How can a binder hold a surface where greasy side chains lie among charged ones? It has to cover the first kind without leaving the second short of partners or water. That was the problem posed by our target, a phosphopantetheine-binding protein from the Terrabacteria group.

The target sequence: MNIPANTDAVRAYERLLVGLARAAGRQEQDRVLIETPLRDLGFESVSLVALYGAVERALGMEWSETVPQEALRSIAAMAVYLAETEGMPS

We began from this 91-residue minibinder: SEEEEEEEEKKEELVEIVKEFLKRLPKKYKENREIFLFLLNIVQMLADGADIDEIEEEARKFAEEIAKVKPEGKDFLDDVEELFEIRKRFQ

Backbone model:
């Protein structure tokens, strides 16, 4: 069992997710916005589906139907979840 | 407070219904990642307290758009309509 340095992985996923969120049509300022719920940043169903799909393509993974809804709420929550479930990004 | 408690229970029931649908998702929908991801988004909207009528409208619009470009979208539109017919029993 490998216990990674979660802080480094979380920060790497945060950087990835910020980039993907910008591509999905949302402005992203700095790290303080990563904890804001995505819907409060103006994401709607189309842009959220686009973001979730972009994550799948970027990581070569598929979101599970068992993913906690809290994990999809914000960039920070997604980063923690991905660090825990996918490990260090390549 | 009793009104807020009853409304929250209805939303929790709908979340569980949608989650159960995701659990038993037909293979044709799993192969269409947009449909699967939209259903995950619906669960998130419910958890965030979104208006159920708004969610139904978004789901119908999404299903109609998918139905225009993919064969499984028409079946999904039927499933969305059935899913929200169940919701109406709790209004």
């Amino acid at each position: 069992m490998n216990i990674p340095a979660n802080t480094d992985a979380v920060r790497a996923y945060e950087r990835l997710l910020v980039g993907l969120a910008r591509a999905a049509g949302r402005q992203e300022q700095d790290r303080v916005l990563i904890e804001t719920p995505l819907r409060d940043l103006g994401f709607e169903s189309v842009s959220l589906v686009a973001l979730y799909g972009a994550v799948e393509r970027a990581l070569g993974m598929e979101w599970s139907e068992t993913v906690p809804q809290e994990a999809l709420r914000s960039i920070a929550a997604m980063a923690v979840y991905l660090a825990e479930t996918e490990g260090m990004p390549s | 407070s009793e009104e807020e408690e009853e409304e929250e229970e209805k939303k929790e029931e709908l979340v569980e219904i949608v989650k159960e649908f995701l659990k038993r998702l037909p293979k044709k929908y799993k192969e269409n990642r947009e449909i699967f991801l939209f259903l995950l988004n619906i669960v998130q909207m419910l958890a965030d307290g979104a208006d159920i009528d708004e969610i139904e409208e978004e789901a119908r619009k999404f299903a109609e758009e998918i139905a225009k470009v993919k064969p499984e979208g028409k079946d999904f539109l039927d499933d969305v309509e059935e899913l929200f017919e169940i919701r109406k029993r709790f209004q």

The binder's second helix lay across the site, meeting the target's Val49, Tyr52, Trp63 and Leu72, with Arg39, Glu56 and Arg73 nearby. A script chose the changes, and each mutant was compared with the best so far, the working design. Every structure and every shift in binding came from computation, not experiment.

## Phe36Leu

Phe36Leu was computed to be strongly unfavorable. In the binder's second helix, Phe36 had rested against the target's Trp63 and Glu65. With leucine there, no reliable complex emerged. We might suspect that the starting interface needed the broad ring, but without a pose to inspect, that remained a guess. The starting design stayed.

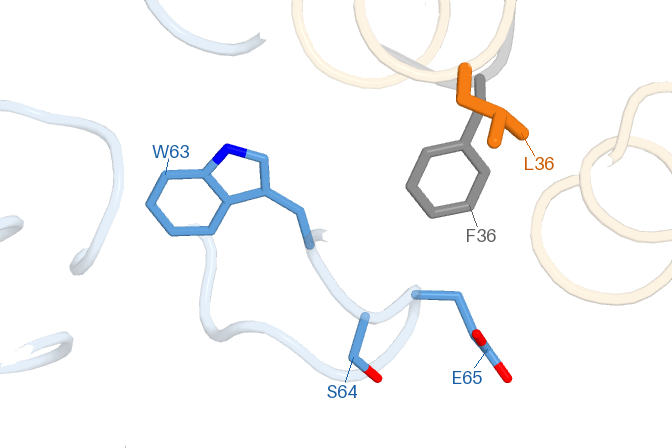
Phe36Leu overlaid on the earlier pose near the target's Trp63, Ser64 and Glu65, with the old side chain gray, the new one orange and target residues blue. These views use one predicted model apiece and draw its polar contacts as dashes; some don't hold up in repeat predictions, and the text doesn't count them.

## Phe38Arg

With Phe38Arg, computed binding went down sharply. The binder's phenylalanine had covered Ser45 and Val49 of the target, and the mutant could not be placed with confidence. A valine offers nothing to a charged group, so arginine was probably a poor cover for this patch. Phe38 was retained.

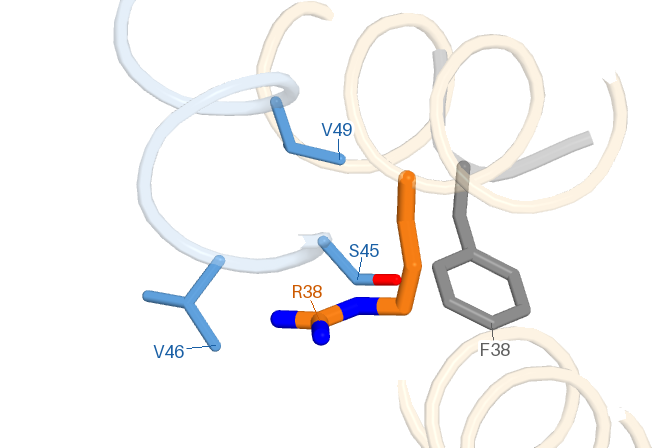
Phe38Arg overlaid on the earlier pose beside the target's Ser45, Val46 and Val49.

## Asn41Leu

Asn41Leu came out ahead in the prediction. Midway along the binder's second helix, asparagine had made hydrogen bonds to the target's Arg39 and Ser45. Leucine gave those up, still touched Ser45, and reached the target's Leu48 and Tyr52. Hydrogen bonds at an interface must repay the cost of shedding water, and here burying nonpolar surface seems to have been the better bargain. This became the working design.

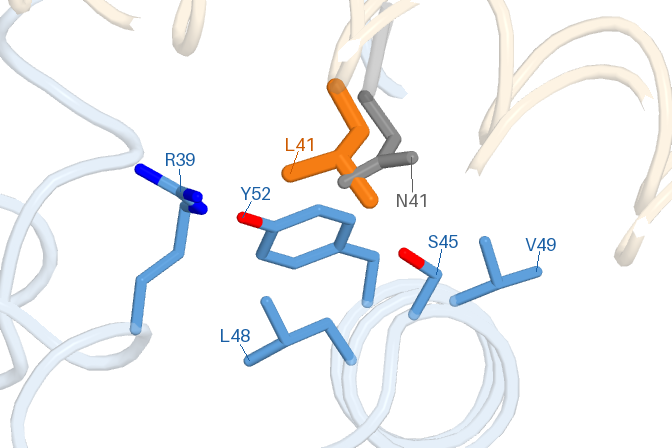
Asn41Leu among the target's Arg39, Ser45, Leu48, Val49 and Tyr52.

## Leu41Trp

Leu41Trp brought a predicted loss. Tryptophan met the same target residues as leucine, Ser45, Leu48 and Tyr52, and the binder's Gln44 even picked up a hydrogen bond to the backbone of the target's Gln69. The contacts alone did not explain the loss, though the rigid double ring may have fitted less comfortably. Leucine stayed.

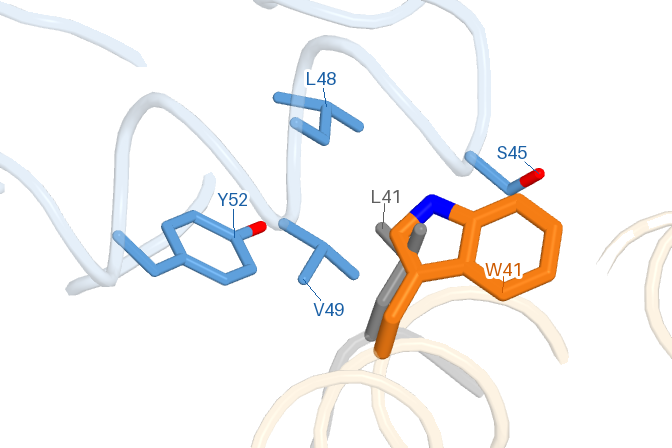
Leu41Trp with the target's Ser45, Leu48, Val49 and Tyr52.

## Lys23Arg, Leu37Asn and Gln44Leu

Together, Lys23Arg, Leu37Asn and Gln44Leu were predicted to be advantageous. Position 23, in the binder's first helix, had no lasting contact before or after. The binder's Leu37 had lain against the target's Val49, Tyr52, Glu56 and Trp63; asparagine kept Tyr52 and made a hydrogen bond to Glu56. At binder position 44, leucine preserved the contacts with the target's Gln69 and Leu72 and added Arg73.

Elsewhere, the binder's Arg33 gained a salt bridge to the target's Glu62 and its Leu40 reached Trp63, while its Leu41 lost Tyr52. An amide beside a carboxylate and a leucine beside a leucine both made chemical sense, but we could not apportion the credit. All three changes went forward.

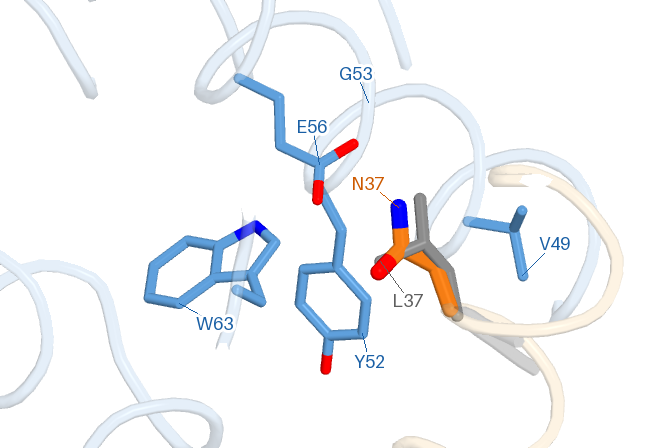
Leu37Asn among the target's Val49, Tyr52, Gly53, Glu56 and Trp63.

## Phe38Ile, Leu40Val and Phe62Leu

The combination of Phe38Ile, Leu40Val and Phe62Leu fell far behind in the prediction, with no dependable pose. The binder's Phe38 and, from its third helix, Phe62 had both pressed on the target's Val49. Its Leu40 had reached the target's Trp63, Val67 and Leu72. Every replacement was still hydrophobic but smaller, so the mutant may have left too much space unfilled. No single change could be blamed, and none was kept.

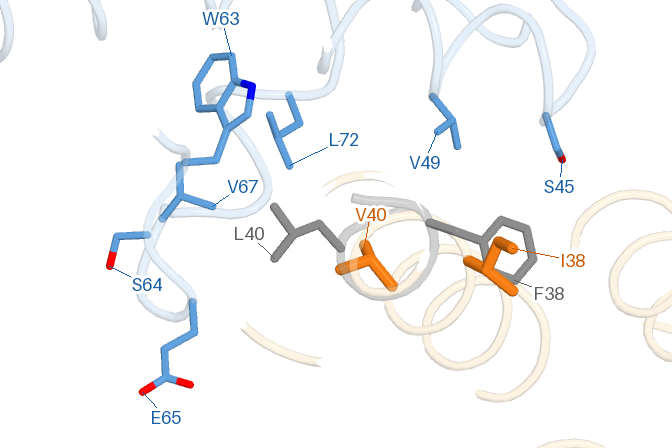
Leu40Val and Phe38Ile overlaid on the earlier pose, with the target's Ser45, Val49, Trp63, Val67 and Leu72.

## Lys27Tyr, Arg33Tyr and Glu34Ile

Lys27Tyr, Arg33Tyr and Glu34Ile produced a large predicted loss, and the binding arrangement became uncertain. Lys27, in a binder loop, had touched the target's Glu65, while Glu34 had only grazed the target's Val49. The binder's Arg33 had done much more, forming salt bridges with the target's Glu56 and Glu62 and a hydrogen bond to the Trp63 backbone. Tyrosine cannot supply that positive charge, which made it the natural suspect, though it was not tested alone. The working design stood.

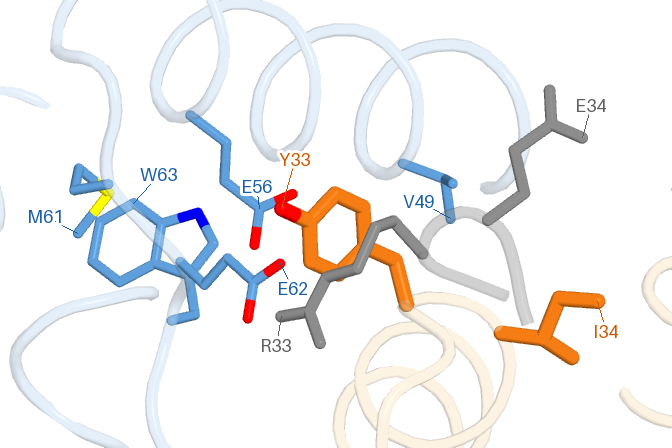
Arg33Tyr and Glu34Ile overlaid on the earlier pose near the target's Val49, Glu56, Glu62 and Trp63.

## Asp48Lys

For Asp48Lys, computed binding went down. Near the end of the binder's second helix, aspartate had paired with the target's Arg73. Lysine found a different salt bridge, to the target's Glu70, but also put a positive charge close to Arg73. The new pairing apparently could not make up for turning an attraction into a repulsion, and we kept aspartate.

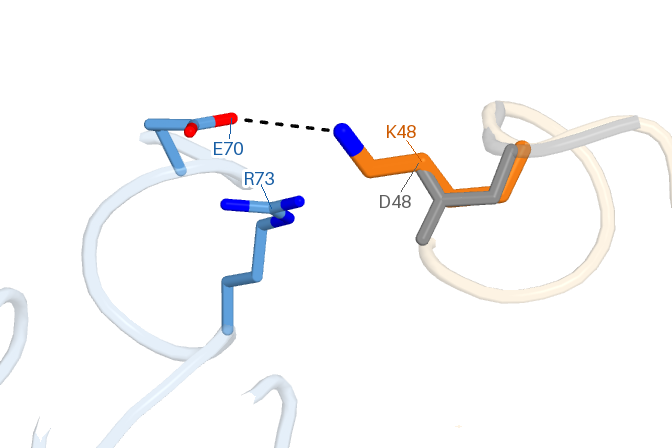
Asp48Lys beside the target's Glu70 and Arg73.

## Glu34Asp

Glu34Asp was predicted to be tolerated, with essentially no change. Both versions of this binder residue merely brushed the target's Val49. Shortening such a marginal side chain while preserving its charge presumably disturbed little. With nothing gained, glutamate remained.

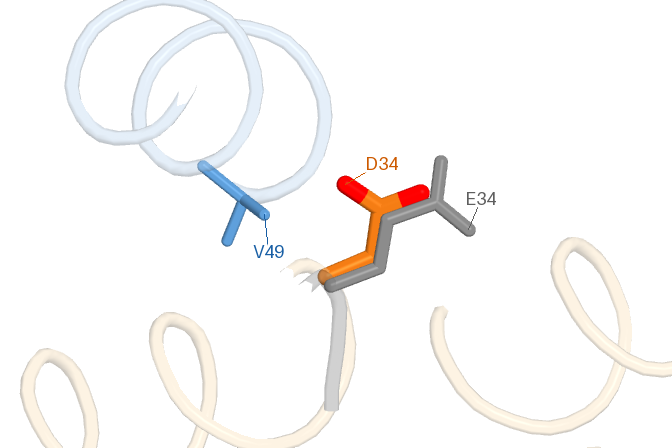
Glu34Asp next to the target's Val49.

## Phe36Ile

Phe36Ile came out about level in the prediction. The binder's ring had lain along the target's Trp63, Ser64 and Glu65, whereas isoleucine made no persistent contact. The binder's Leu40 picked up Glu65, and its Val43 lost the target's Gln69.

Recall that leucine at position 36 had been very costly in the starting design. Perhaps the improved interface depended less on the ring, or perhaps the two isomers behaved differently; the contacts could not tell us. Phe36 stayed.

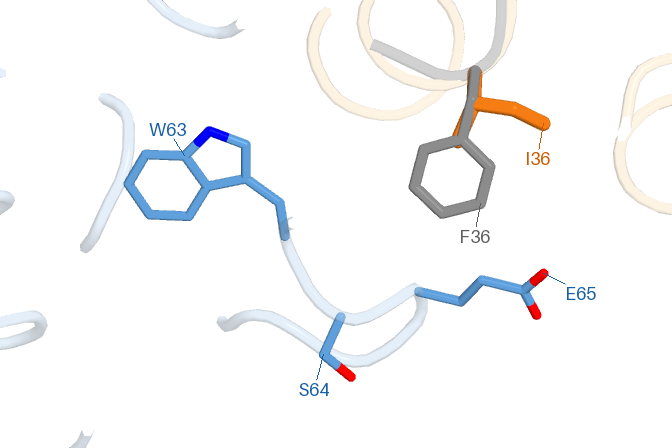
Phe36Ile alongside the target's Trp63, Ser64 and Glu65.

## Asn37Leu, Leu41Tyr and Asp48Glu

Asn37Leu, Leu41Tyr and Asp48Glu were computed to be unfavorable as a set. Leucine at binder position 37 reached the target's Trp63 again but gave up the hydrogen bond to Glu56. Tyrosine at 41 kept the target's Leu48 and lost Ser45, while glutamate at 48 preserved the salt bridge to the target's Arg73.

The binder's Glu34 and Phe38 gained some packing, but its Arg33 lost the bridge to the target's Glu62, and its Leu40 and Val43 also lost contacts. The result was consistent with large rings suiting position 41 poorly, without proving it. The set was dropped.

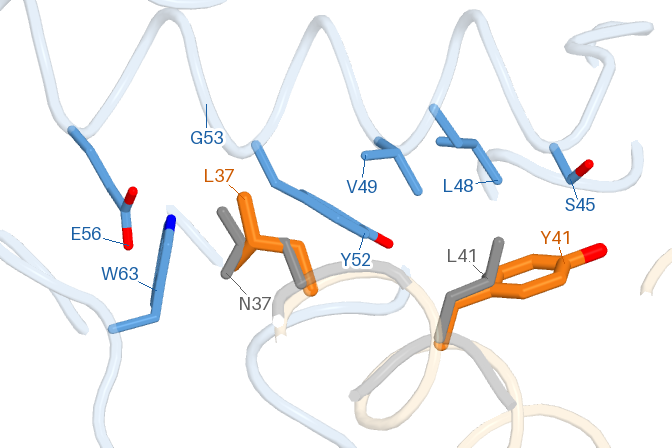
Asn37Leu and Leu41Tyr with the target's Ser45, Leu48, Tyr52, Glu56 and Trp63.

## Val43Leu, Ala50Val and Lys74Glu

Val43Leu, Ala50Val and Lys74Glu gave a predicted gain. At binder position 43, leucine lay against the target's Gln69, as valine had. Val50, in a binder loop, just reached the target's Arg39, and position 74, in the fourth helix, still had no steady partner.

More happened nearby: the binder's Glu34, Leu40 and Leu41 settled against the target's Val49, Glu65 and Tyr52, respectively. Leucine generally suits a helix better than valine, so the helix may have seated more snugly, but the changes were never separated. This became the working design.

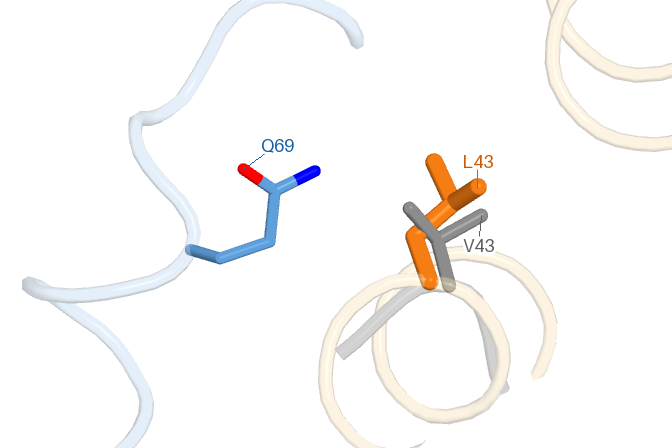
Val43Leu beside the target's Gln69.

## Phe38His, Leu41Met and Ala47His

Phe38His, Leu41Met and Ala47His were predicted to be severely damaging, and the binder shifted on the target. His38 kept the target's Val49 but lost Ser45, Met41 kept Ser45 and Leu48 but lost Tyr52, and His47 touched the target's Gln69 as alanine had. The binder's Glu34, Leu40 and Leu43 also lost packing. A more polar ring, a more flexible chain and added bulk could each have helped unseat the helix. We carried none forward.

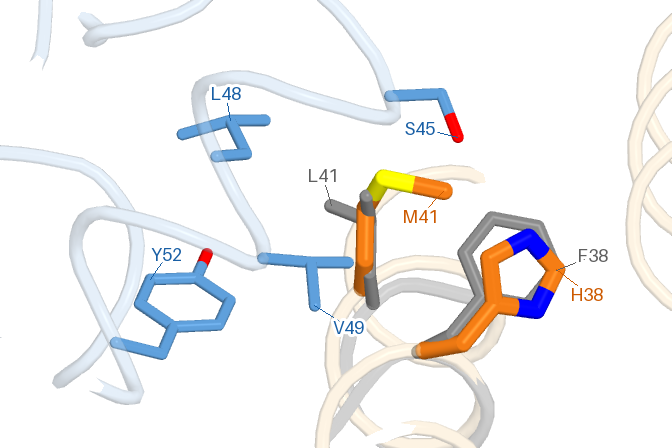
Leu41Met and Phe38His with the target's Ser45, Leu48, Val49 and Tyr52.

## Pro26Leu

Pro26Leu left computed binding about where it was. In a binder loop, proline had made no regular contact, whereas leucine reached the target's Glu65. The binder's Phe36 regained the target's Trp63, but its Glu34, Leu40 and Leu43 each gave up some packing. The gains and losses seem to have cancelled, and proline stayed.

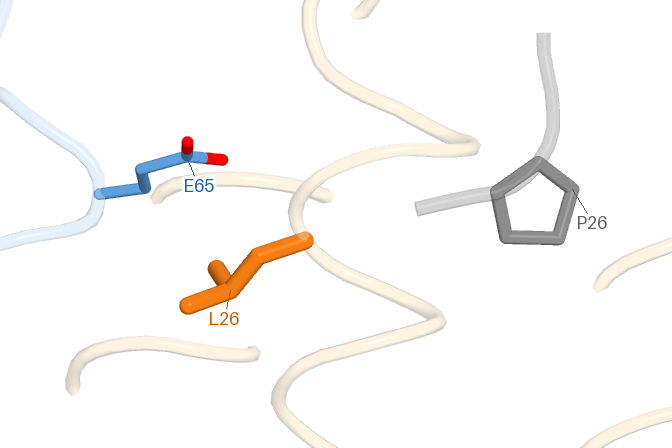
Pro26Leu near the target's Glu65, with the old binder overlaid on the new pose.

## Arg33Gln, Leu41Val and Val50Gln

With Arg33Gln, Leu41Val and Val50Gln, computed binding dropped steeply and no trustworthy pose remained. Glutamine could not replace the salt bridges from the binder's Arg33 to the target's Glu56 and Glu62. Valine had less reach than the leucine that spanned the target's Ser45, Leu48 and Tyr52. Since the binder's Val50 had scarcely met the target's Arg39, the other two changes seemed the likelier causes. The working design was unchanged.

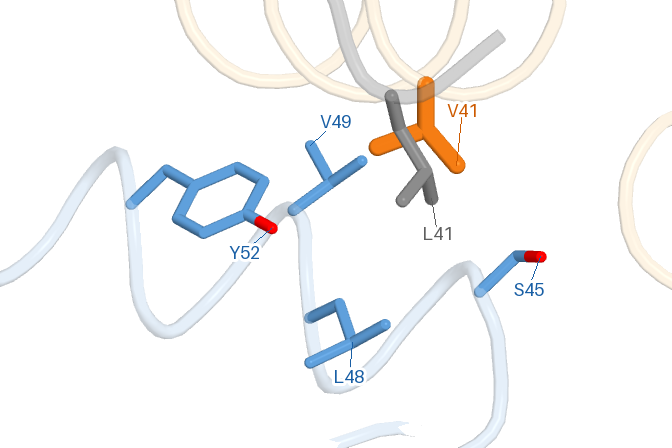
Leu41Val overlaid on the earlier pose among the target's Ser45, Leu48, Val49 and Tyr52.

## Phe36Met, Leu40Val and Asp48Tyr

Phe36Met, Leu40Val and Asp48Tyr came out far behind in the prediction, without a credible complex. The binder's Phe36 had touched the target's Ser64 and Glu65, its Leu40 had spanned Trp63, Glu65, Val67 and Leu72, and its Asp48 had paired with Arg73. Shortening a central leucine and removing a matched charge could both have hurt. Leu40Val had now appeared in two heavy predicted losses, though never alone, and this mutant was set aside.

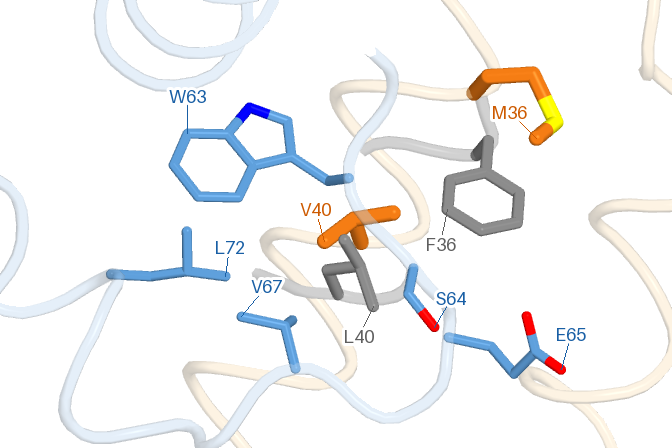
Leu40Val and Phe36Met overlaid on the earlier pose near the target's Trp63, Ser64, Glu65, Val67 and Leu72.

## What the target asked for

The best design carried Lys23Arg, Leu37Asn, Asn41Leu, Val43Leu, Gln44Leu, Ala50Val and Lys74Glu. It came out far ahead of the start in the prediction, with a confidently modelled interface.

Its sequence: SEEEEEEEEKKEELVEIVKEFLRRLPKKYKENREIFNFLLLILLMLADGVDIDEIEEEARKFAEEIAKVKPEGEDFLDDVEELFEIRKRFQ

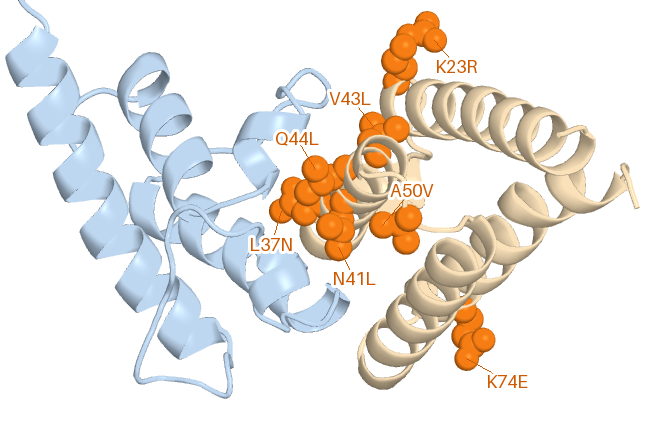
The whole final complex, with the target pale blue, the binder pale orange and side chains that differ from the start as orange spheres.

So what did the predictions favor? They favored a hydrophobic middle on the binder's second helix. The clearest evidence was for Leu41, against the target's Leu48 and Tyr52, which beat both asparagine and tryptophan. Phe38 covered the target's Val49, where arginine fared badly. With support only from combined changes, the binder's Leu40 lay against the target's Trp63, Val67 and Leu72, and its Leu43 and Leu44 against Gln69.

Around that middle, the predictions favored matched polar partners: the binder's Arg33 for the target's Glu56 and Glu62, its Asn37 for Glu56, and an acid at its position 48 for Arg73. The cases for Arg33 and Asn37 also rested on combined changes. Binder positions 26 and 34 allowed some freedom, while position 36 gave mixed answers.

The things to avoid, by these predictions, were a positive charge on Val49 or beside Arg73, an oversized ring at binder position 41, and combinations that shrank the central hydrophobic side chains or removed Arg33.